# Mutating a minibinder against endolysin

Target, endolysin: MKLSTRGKNLIKSHEGLVLAVYPDPATGGAPYTAGYGHAGSDVKPGMKVTQAMADAWFDKDVAKFESGVSSLITSPTTQGQFDAMVSLAYNIGLGNFGKSTLLKKHNSCCYTCAADQFRVWNRANGKVMNGLTKRRAAERQVYMS

Starting minibinder: EYEIEGYKVRISKDGDYLILNLRKKGSDNPFVLISPADFEDPTVVIKSERQDIIVPKEDLDEKDLETFKKIYDFAKENQ

Modelled complex:
């Protein structure tokens, strides 16, 4: 399956945009990141980052998550369900998504159960983040749509 | 490297952006604060196992924003 335009906009609206190159917080250097969370050897300190570059990187990067989520789902899946699950996986990573109760419930065709699992992914560094809570609610709405 | 408002702070620049690598005292979880000139659009980047979490200004709580503004102002004067 592939993201819809609604699915792409869901992710972009919540990921935030950084038109600067910044270092990995843990290393203080590489890998460098810019745009909608794009990291790679093509991101170098001092490069100018434009909206067009961020959009191009996003379209390329999202393909990995489309493929990853597609390979993990085993139940009948709507476009809204797929879009929401890709948005979640983009934010928390394919590893965390693949081990999630959300995916387990979705693959058991308990879609209401799966929808209720979005809200558990609302923390960063042990702290509840208001922006993650809002994002999870928006993702749940798309999942149920 | 500086110690400000309970954080260890390392300062760098990327064009017109001030890039602050921050670690709260007693925490093992560093993060990056990025802002264009004059703290107009501060963004926090938090390390995750799979992908960094970007927290834009509107998603930061007011207490953290106050603290980060103080650190940013110090960094701007001491770059």
């Amino acid at each position: 399956m592939k993201l819809s335009t609604r699915g792409k906009n869901l992710i972009k609206s919540h990921e935030g945009l950084v038109l600067a190159v910044y270092p990995d917080p843990a290393t203080g250097g590489a890998p460098y990141t810019a745009g909608y969370g794009h990291a790679g050897s093509d991101v170098k300190p001092g490069m100018k980052v434009t909206q067009a570059m961020a959009d191009a990187w996003f379209d390329k990067d999202v393909a990995k998550f489309e493929s990853g989520v597609s390979s993990l789902i085993t139940s009948p899946t709507t476009q809204g369900q797929f879009d929401a699950m890709v948005s979640l996986a983009y934010n928390i990573g394919l590893g965390n998504f693949g081990k999630s109760t959300l995916l387990k419930k979705h693959n058991s065709c308990c879609y209401t159960c799966a929808a209720d699992q979005f809200r558990v992914w609302n923390r960063a560094n042990g702290k509840v983040m208001n922006g993650l809570t809002k994002r999870r609610a928006a993702e749940r709405q798309v999942y149920m749509s | 490297e500086y110690e400000i408002e309970g954080y260890k702070v390392r300062i760098s620049k990327d064009g017109d952006y001030l890039i602050l690598n921050l670690r709260k005292k007693g925490s093992d979880n560093p993060f990056v604060l990025i802002s264009p000139a004059d703290f107009e659009d501060p963004t926090v980047v938090i390390k995750s196992e799979r992908q960094d979490i970007i927290v834009p200004k509107e998603d930061l709580d007011e207490k953290d924003l106050e603290t980060f503004k103080k650190i940013y102002d110090f960094a701007k004067e001491n770059q």

All structures and outcomes here are computed predictions; none comes from an experiment.

## R10K

The binder's Arg10 only grazes target Gly28. Which is predicted to bind more tightly, R10K or its parent, the starting design?

Prediction: Neither; they look equivalent. Lys10 makes no lasting contact, but arginine had little to lose. The parent stays unless a mutant beats it.

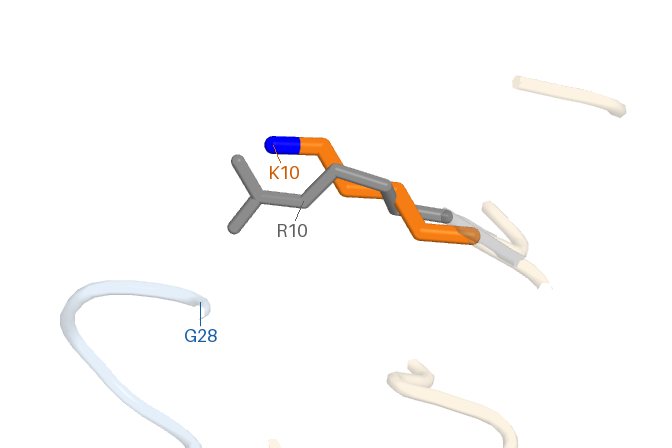
R10K near target Gly28, with the old side chain gray, the new one orange and target residues blue. Only one of the repeated predictions is pictured each time, with dashes for its possible hydrogen bonds; the description keeps to bonds found in a majority of the models.

## N29A+I54V

The binder's Asn29 rests against target Asn125, and its Ile54 against target Glu15. Say we introduce N29A+I54V: gain, loss or no real change in predicted binding?

Prediction: No real change. Ala29 just brushes target Asn125, while Val54 settles against target Gly16 and Val18, perhaps offsetting the lost packing.

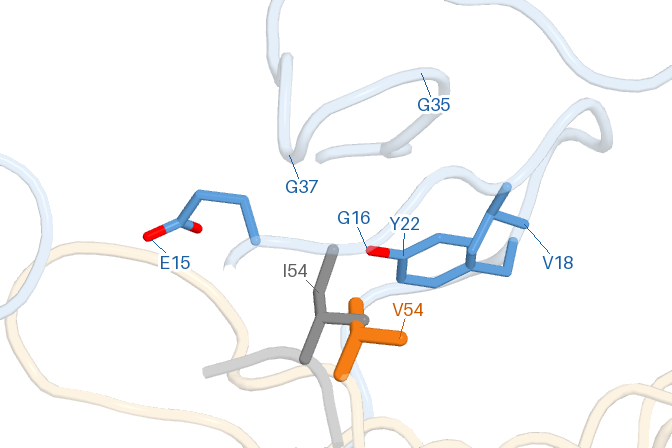
I54V with target Glu15, Gly16 and Val18.

## S48V

Ser48, on the binder's fifth strand, has no stable target contact. Is S48V predicted to be a better binder than the parent?

Prediction: Yes, and it becomes the parent. Val48 packs against target Ala124, and binder Glu58 gains a salt bridge to target Lys134. Valine suits strands and offers a nonpolar surface, either of which may help.

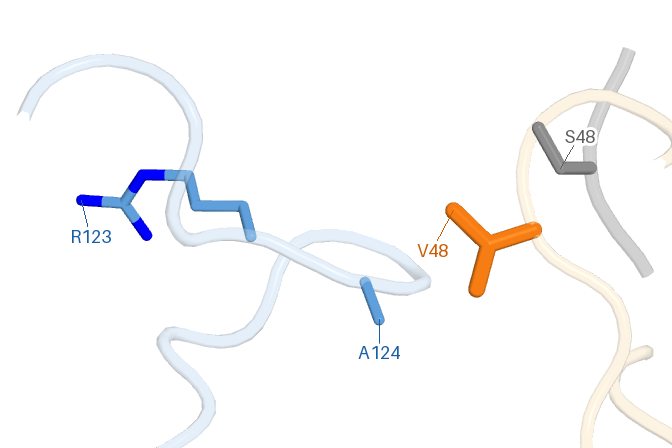
S48V with target Arg123 and Ala124.

## V32T+E49K

Binder Val32 lies against target Pro23 and Pro25, while binder Glu49 hydrogen-bonds from a loop to target Asn96. Does V32T+E49K reduce predicted binding?

Prediction: Yes, sharply. No reliable bound arrangement emerges. A hydroxyl beside nonpolar proline rings could be costly, as could the charge reversal, but their effects cannot be separated.

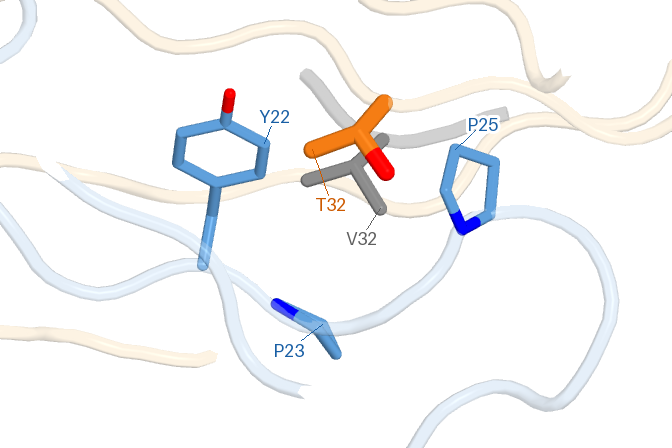
V32T with target Tyr22, Pro23 and Pro25.

## I54V+D59N

Binder Ile54 now touches target Gly16 and Val18. The binder's loop residue Asp59 hydrogen-bonds to the target backbone at Asn130 and Gly131. Could I54V+D59N boost predicted affinity?

Prediction: No, it likely lowers it. Val54 keeps both partners, whereas Asn59 loses hold of the target. That points toward D59N, perhaps because a charged carboxylate accepts backbone hydrogen bonds better than a neutral amide.

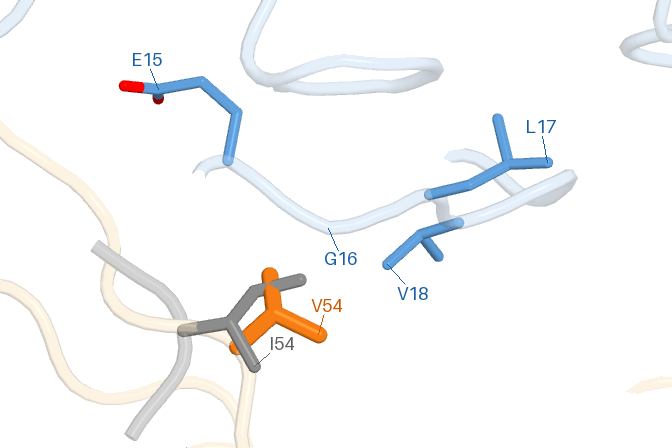
I54V with target Glu15 through Val18.

## Y17L+I19V

On the binder's third strand, Tyr17 meets target Ala20 and Ile19 meets target Pro23. Compare Y17L+I19V with the parent: which is expected to bind more tightly?

Prediction: The parent. Leu17 only skims target Ala20, and Val19 switches to target Tyr22. The smaller side chains may cover this target loop less well.

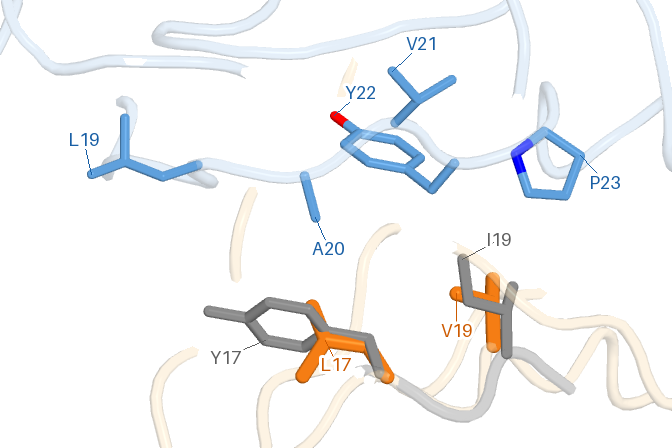
Y17L+I19V with target Leu19 through Pro23.

## I19L+V48K

The binder's Ile19 and Val48 sit against target Pro23 and Ala124, respectively. Say we build I19L+V48K: does predicted binding rise, fall or hold?

Prediction: It falls steeply, leaving no convincing complex. Leucine changes the branching at one nonpolar contact and lysine brings charge to another; either could be responsible.

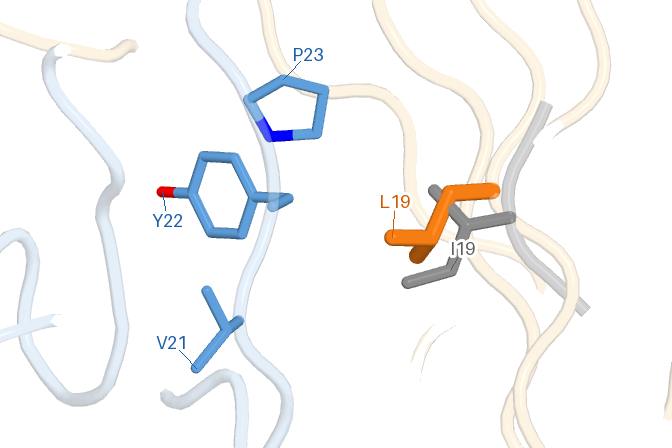
I19L with target Val21, Tyr22 and Pro23.

## Q51R

Gln51, on the binder's sixth strand, hydrogen-bonds to the backbone of target Tyr90. Is Q51R expected to bind better than the parent?

Prediction: No, it is a poorer binder. Arg51 merely brushes target Tyr90 and Asn91, and binder Glu58 loses its salt bridge. Losing these polar interactions plausibly explains the decline.

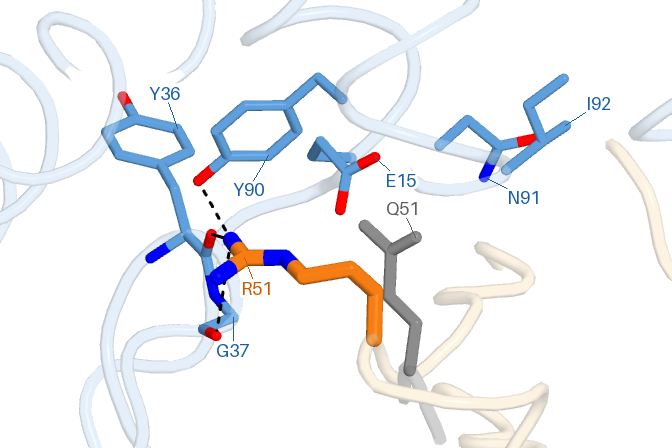
Q51R with target Tyr90, Asn91 and Ile92.

## R10A+I19D

Binder Arg10 skims target Thr27 and Gly28, and binder Ile19 rests against target Pro23. Does R10A+I19D reduce predicted binding?

Prediction: Yes, severely, and the mutant cannot be placed reliably on the target. A carboxylate against a proline ring seems the likelier cause, though neither mutation is tested alone.

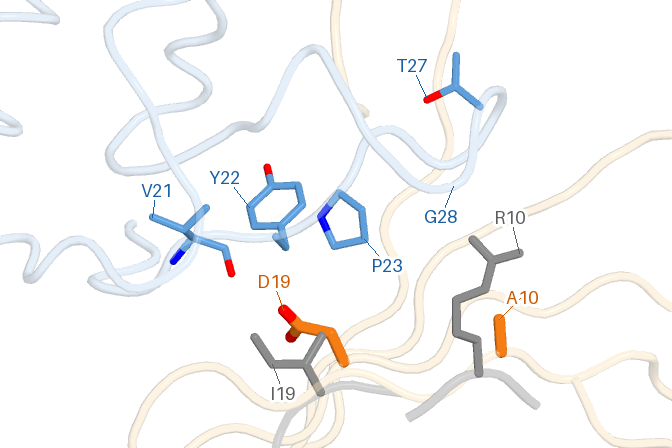
R10A+I19D with target Tyr22, Pro23, Thr27 and Gly28.

## D52N+I53M

Binder Asp52 touches target Pro25 and hydrogen-bonds to target Thr33, close to the target's similarly charged Asp24. Binder Ile53 grazes target Asn91. Could D52N+I53M strengthen predicted binding?

Prediction: Yes, it likely does, and this mutant becomes the parent. Asn52 keeps the packing and hydrogen bond without the negative charge, while flexible Met53 reaches target Ala124, Met129 and Leu132. Reduced repulsion and added hydrophobic packing may both contribute.

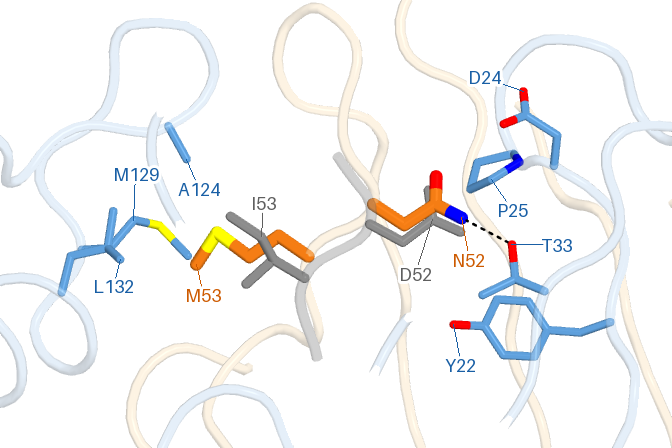
D52N+I53M with target Asp24, Pro25, Thr33, Ala124, Met129 and Leu132.

## R50K+Q51R

The binder's loop residue Arg50 has no lasting target contact, and its Gln51 now only skims target Tyr90 through Gly93. Which is predicted to bind more tightly, R50K+Q51R or the parent?

Prediction: The mutant, which takes over as parent. Lys50 finds no stable partner, but Arg51 hydrogen-bonds to the backbone of target Tyr90. Both Q51R comparisons favor whichever design makes that bond, suggesting it matters more than the residue supplying it. The changed neighbors at binder positions 50, 52 and 53 may help position arginine.

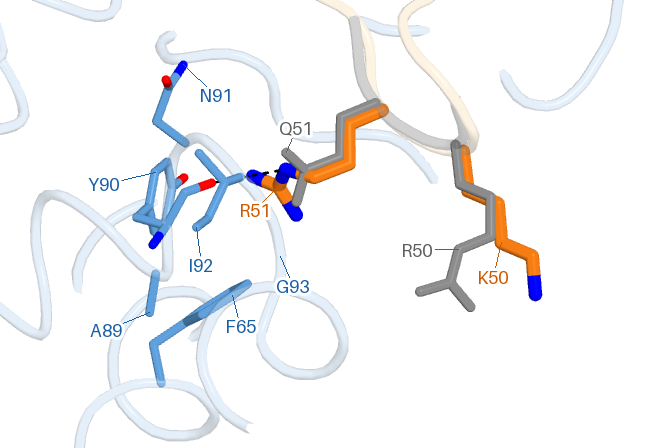
R50K+Q51R with target Phe65 and Ala89 through Gly93.

## V45K

Val45, on the binder's fifth strand, lies against target Tyr22. Say we engineer in V45K: gain, loss or no real change in predicted binding?

Prediction: A large loss. Lys45 still touches target Tyr22, but hydrogen bonds vanish between binder Asp14 and target Gly46, and between binder Lys47 and target Asn125. Accommodating a long, charged side chain may disturb the wider interface.

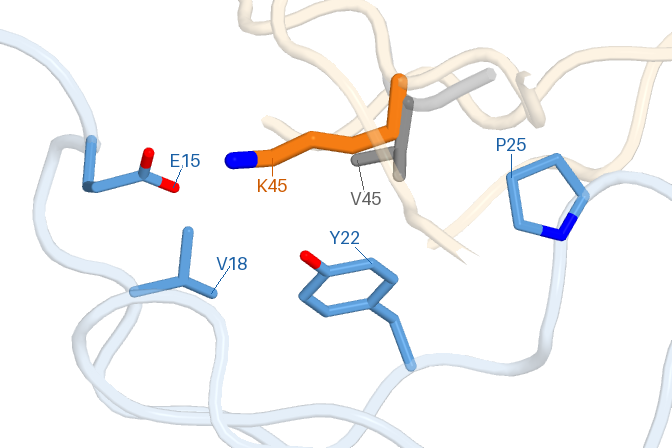
V45K with target Glu15, Val18, Tyr22 and Pro25.

## T43N+I46F

On the same binder strand, Thr43 grazes target Val18, and Ile46 lightly touches target Pro25, Ala124 and Asn125. Is T43N+I46F predicted to be a better binder than the parent?

Prediction: No, it is far poorer, with no dependable bound structure. The light original contacts do not explain this. Phenylalanine may be too bulky, or losing two beta-branched residues may weaken the strand.

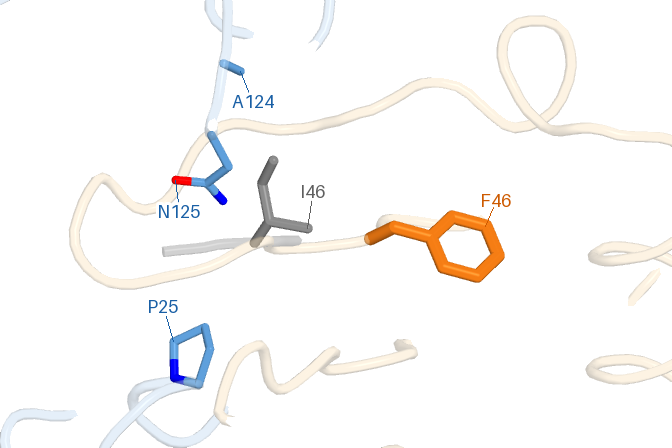
I46F laid onto the parent's pose, with target Pro25, Ala124 and Asn125.

## K47H+N52S

Binder Lys47 forms a salt bridge with target Asp24, while binder Asn52 touches target Pro25 and hydrogen-bonds to target Thr33. Does K47H+N52S reduce predicted binding?

Prediction: Yes, it does. His47 replaces the salt bridge with a hydrogen bond, and the shorter Ser52 hardly reaches the former partners. Either weakened interaction could account for the drop.

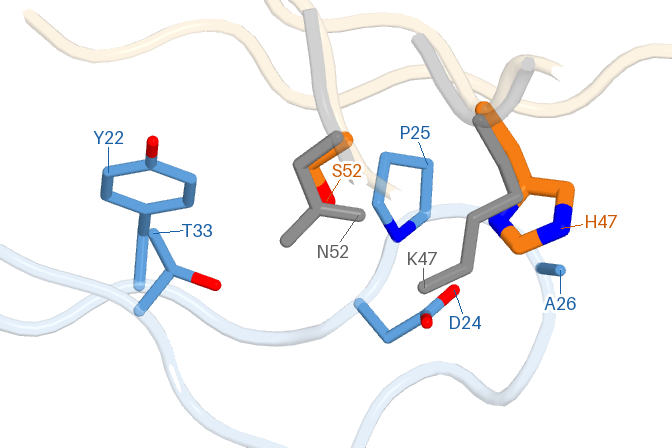
K47H+N52S with target Asp24, Pro25, Ala26 and Thr33.

## I54W+D59A

Binder Ile54 sits against target Gly16, and binder Asp59 still holds the target backbone at Asn130 and Gly131. Could I54W+D59A boost predicted affinity?

Prediction: No, it likely lowers it greatly. Trp54 touches target Glu15 and Gly16, but Ala59 loses its grip. This echoes the D59N mutant and suggests the carboxylate matters, although tryptophan's bulk may add to the damage.

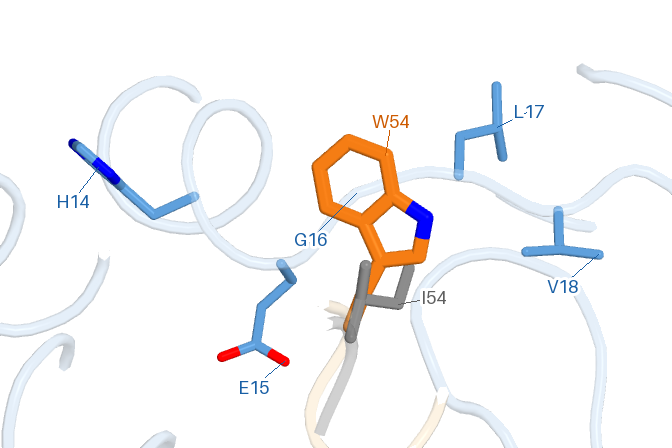
I54W with target His14 through Val18.

## F31Y+P56T

Phe31, on the binder's fourth strand, brushes target Pro25, and the binder's loop residue Pro56 rests against target Gly131. Compare F31Y+P56T with the parent: which is expected to bind more tightly?

Prediction: Neither; they are about level. Tyr31 and Thr56 only graze those same partners. A new hydrogen bond from binder Arg23 to the backbone of target Ala26 may offset the lost contacts.

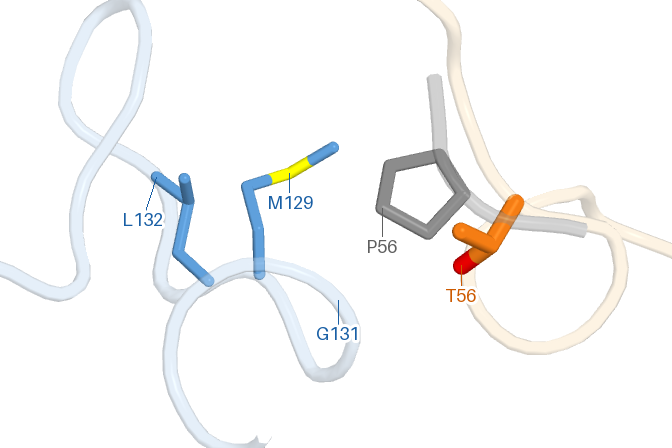
P56T with target Met129, Gly131 and Leu132.

## S48V+R50K+Q51R+D52N+I53M

The best design carries these five mutations. It is predicted to bind far better than the start, with a confidently modelled interface.

Final minibinder: EYEIEGYKVRISKDGDYLILNLRKKGSDNPFVLISPADFEDPTVVIKVEKRNMIVPKEDLDEKDLETFKKIYDFAKENQ

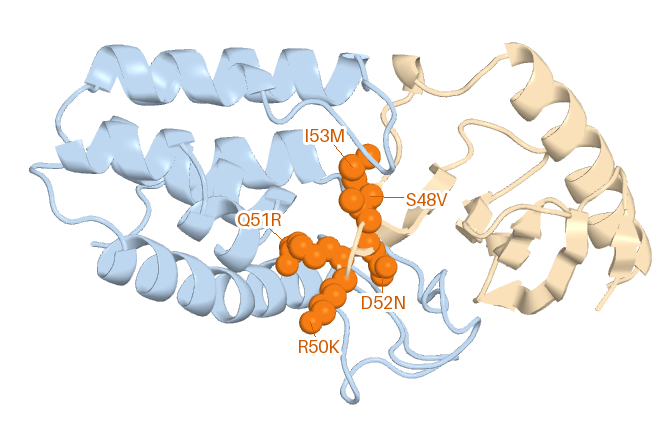
The final complex, with the target pale blue, the binder pale orange and the mutated side chains as orange spheres.

## What this endolysin wants from a binder

The predictions favor nonpolar cover for the target loop from Val18 to Pro25, supplied by binder Tyr17, Ile19, Val32, Ile34 and Val45. Beside target Asp24, they favor lysine at binder position 47 and neutral asparagine at 52. Valine suits binder position 48, though its direct contact does not persist, and methionine at 53 reaches target Ala124 and Leu132.

They also favor hydrogen bonds to the target backbone, from binder position 51 to target Tyr90 and from binder Asp59 to target Asn130 and Gly131.

The clearest thing to avoid is lysine at binder position 45. Paired mutations, where blame is less certain, also argue against charge at 19 or 48, polarity at 32, charge reversal at 49, extra bulk at 46 and removing the carboxylate at 59.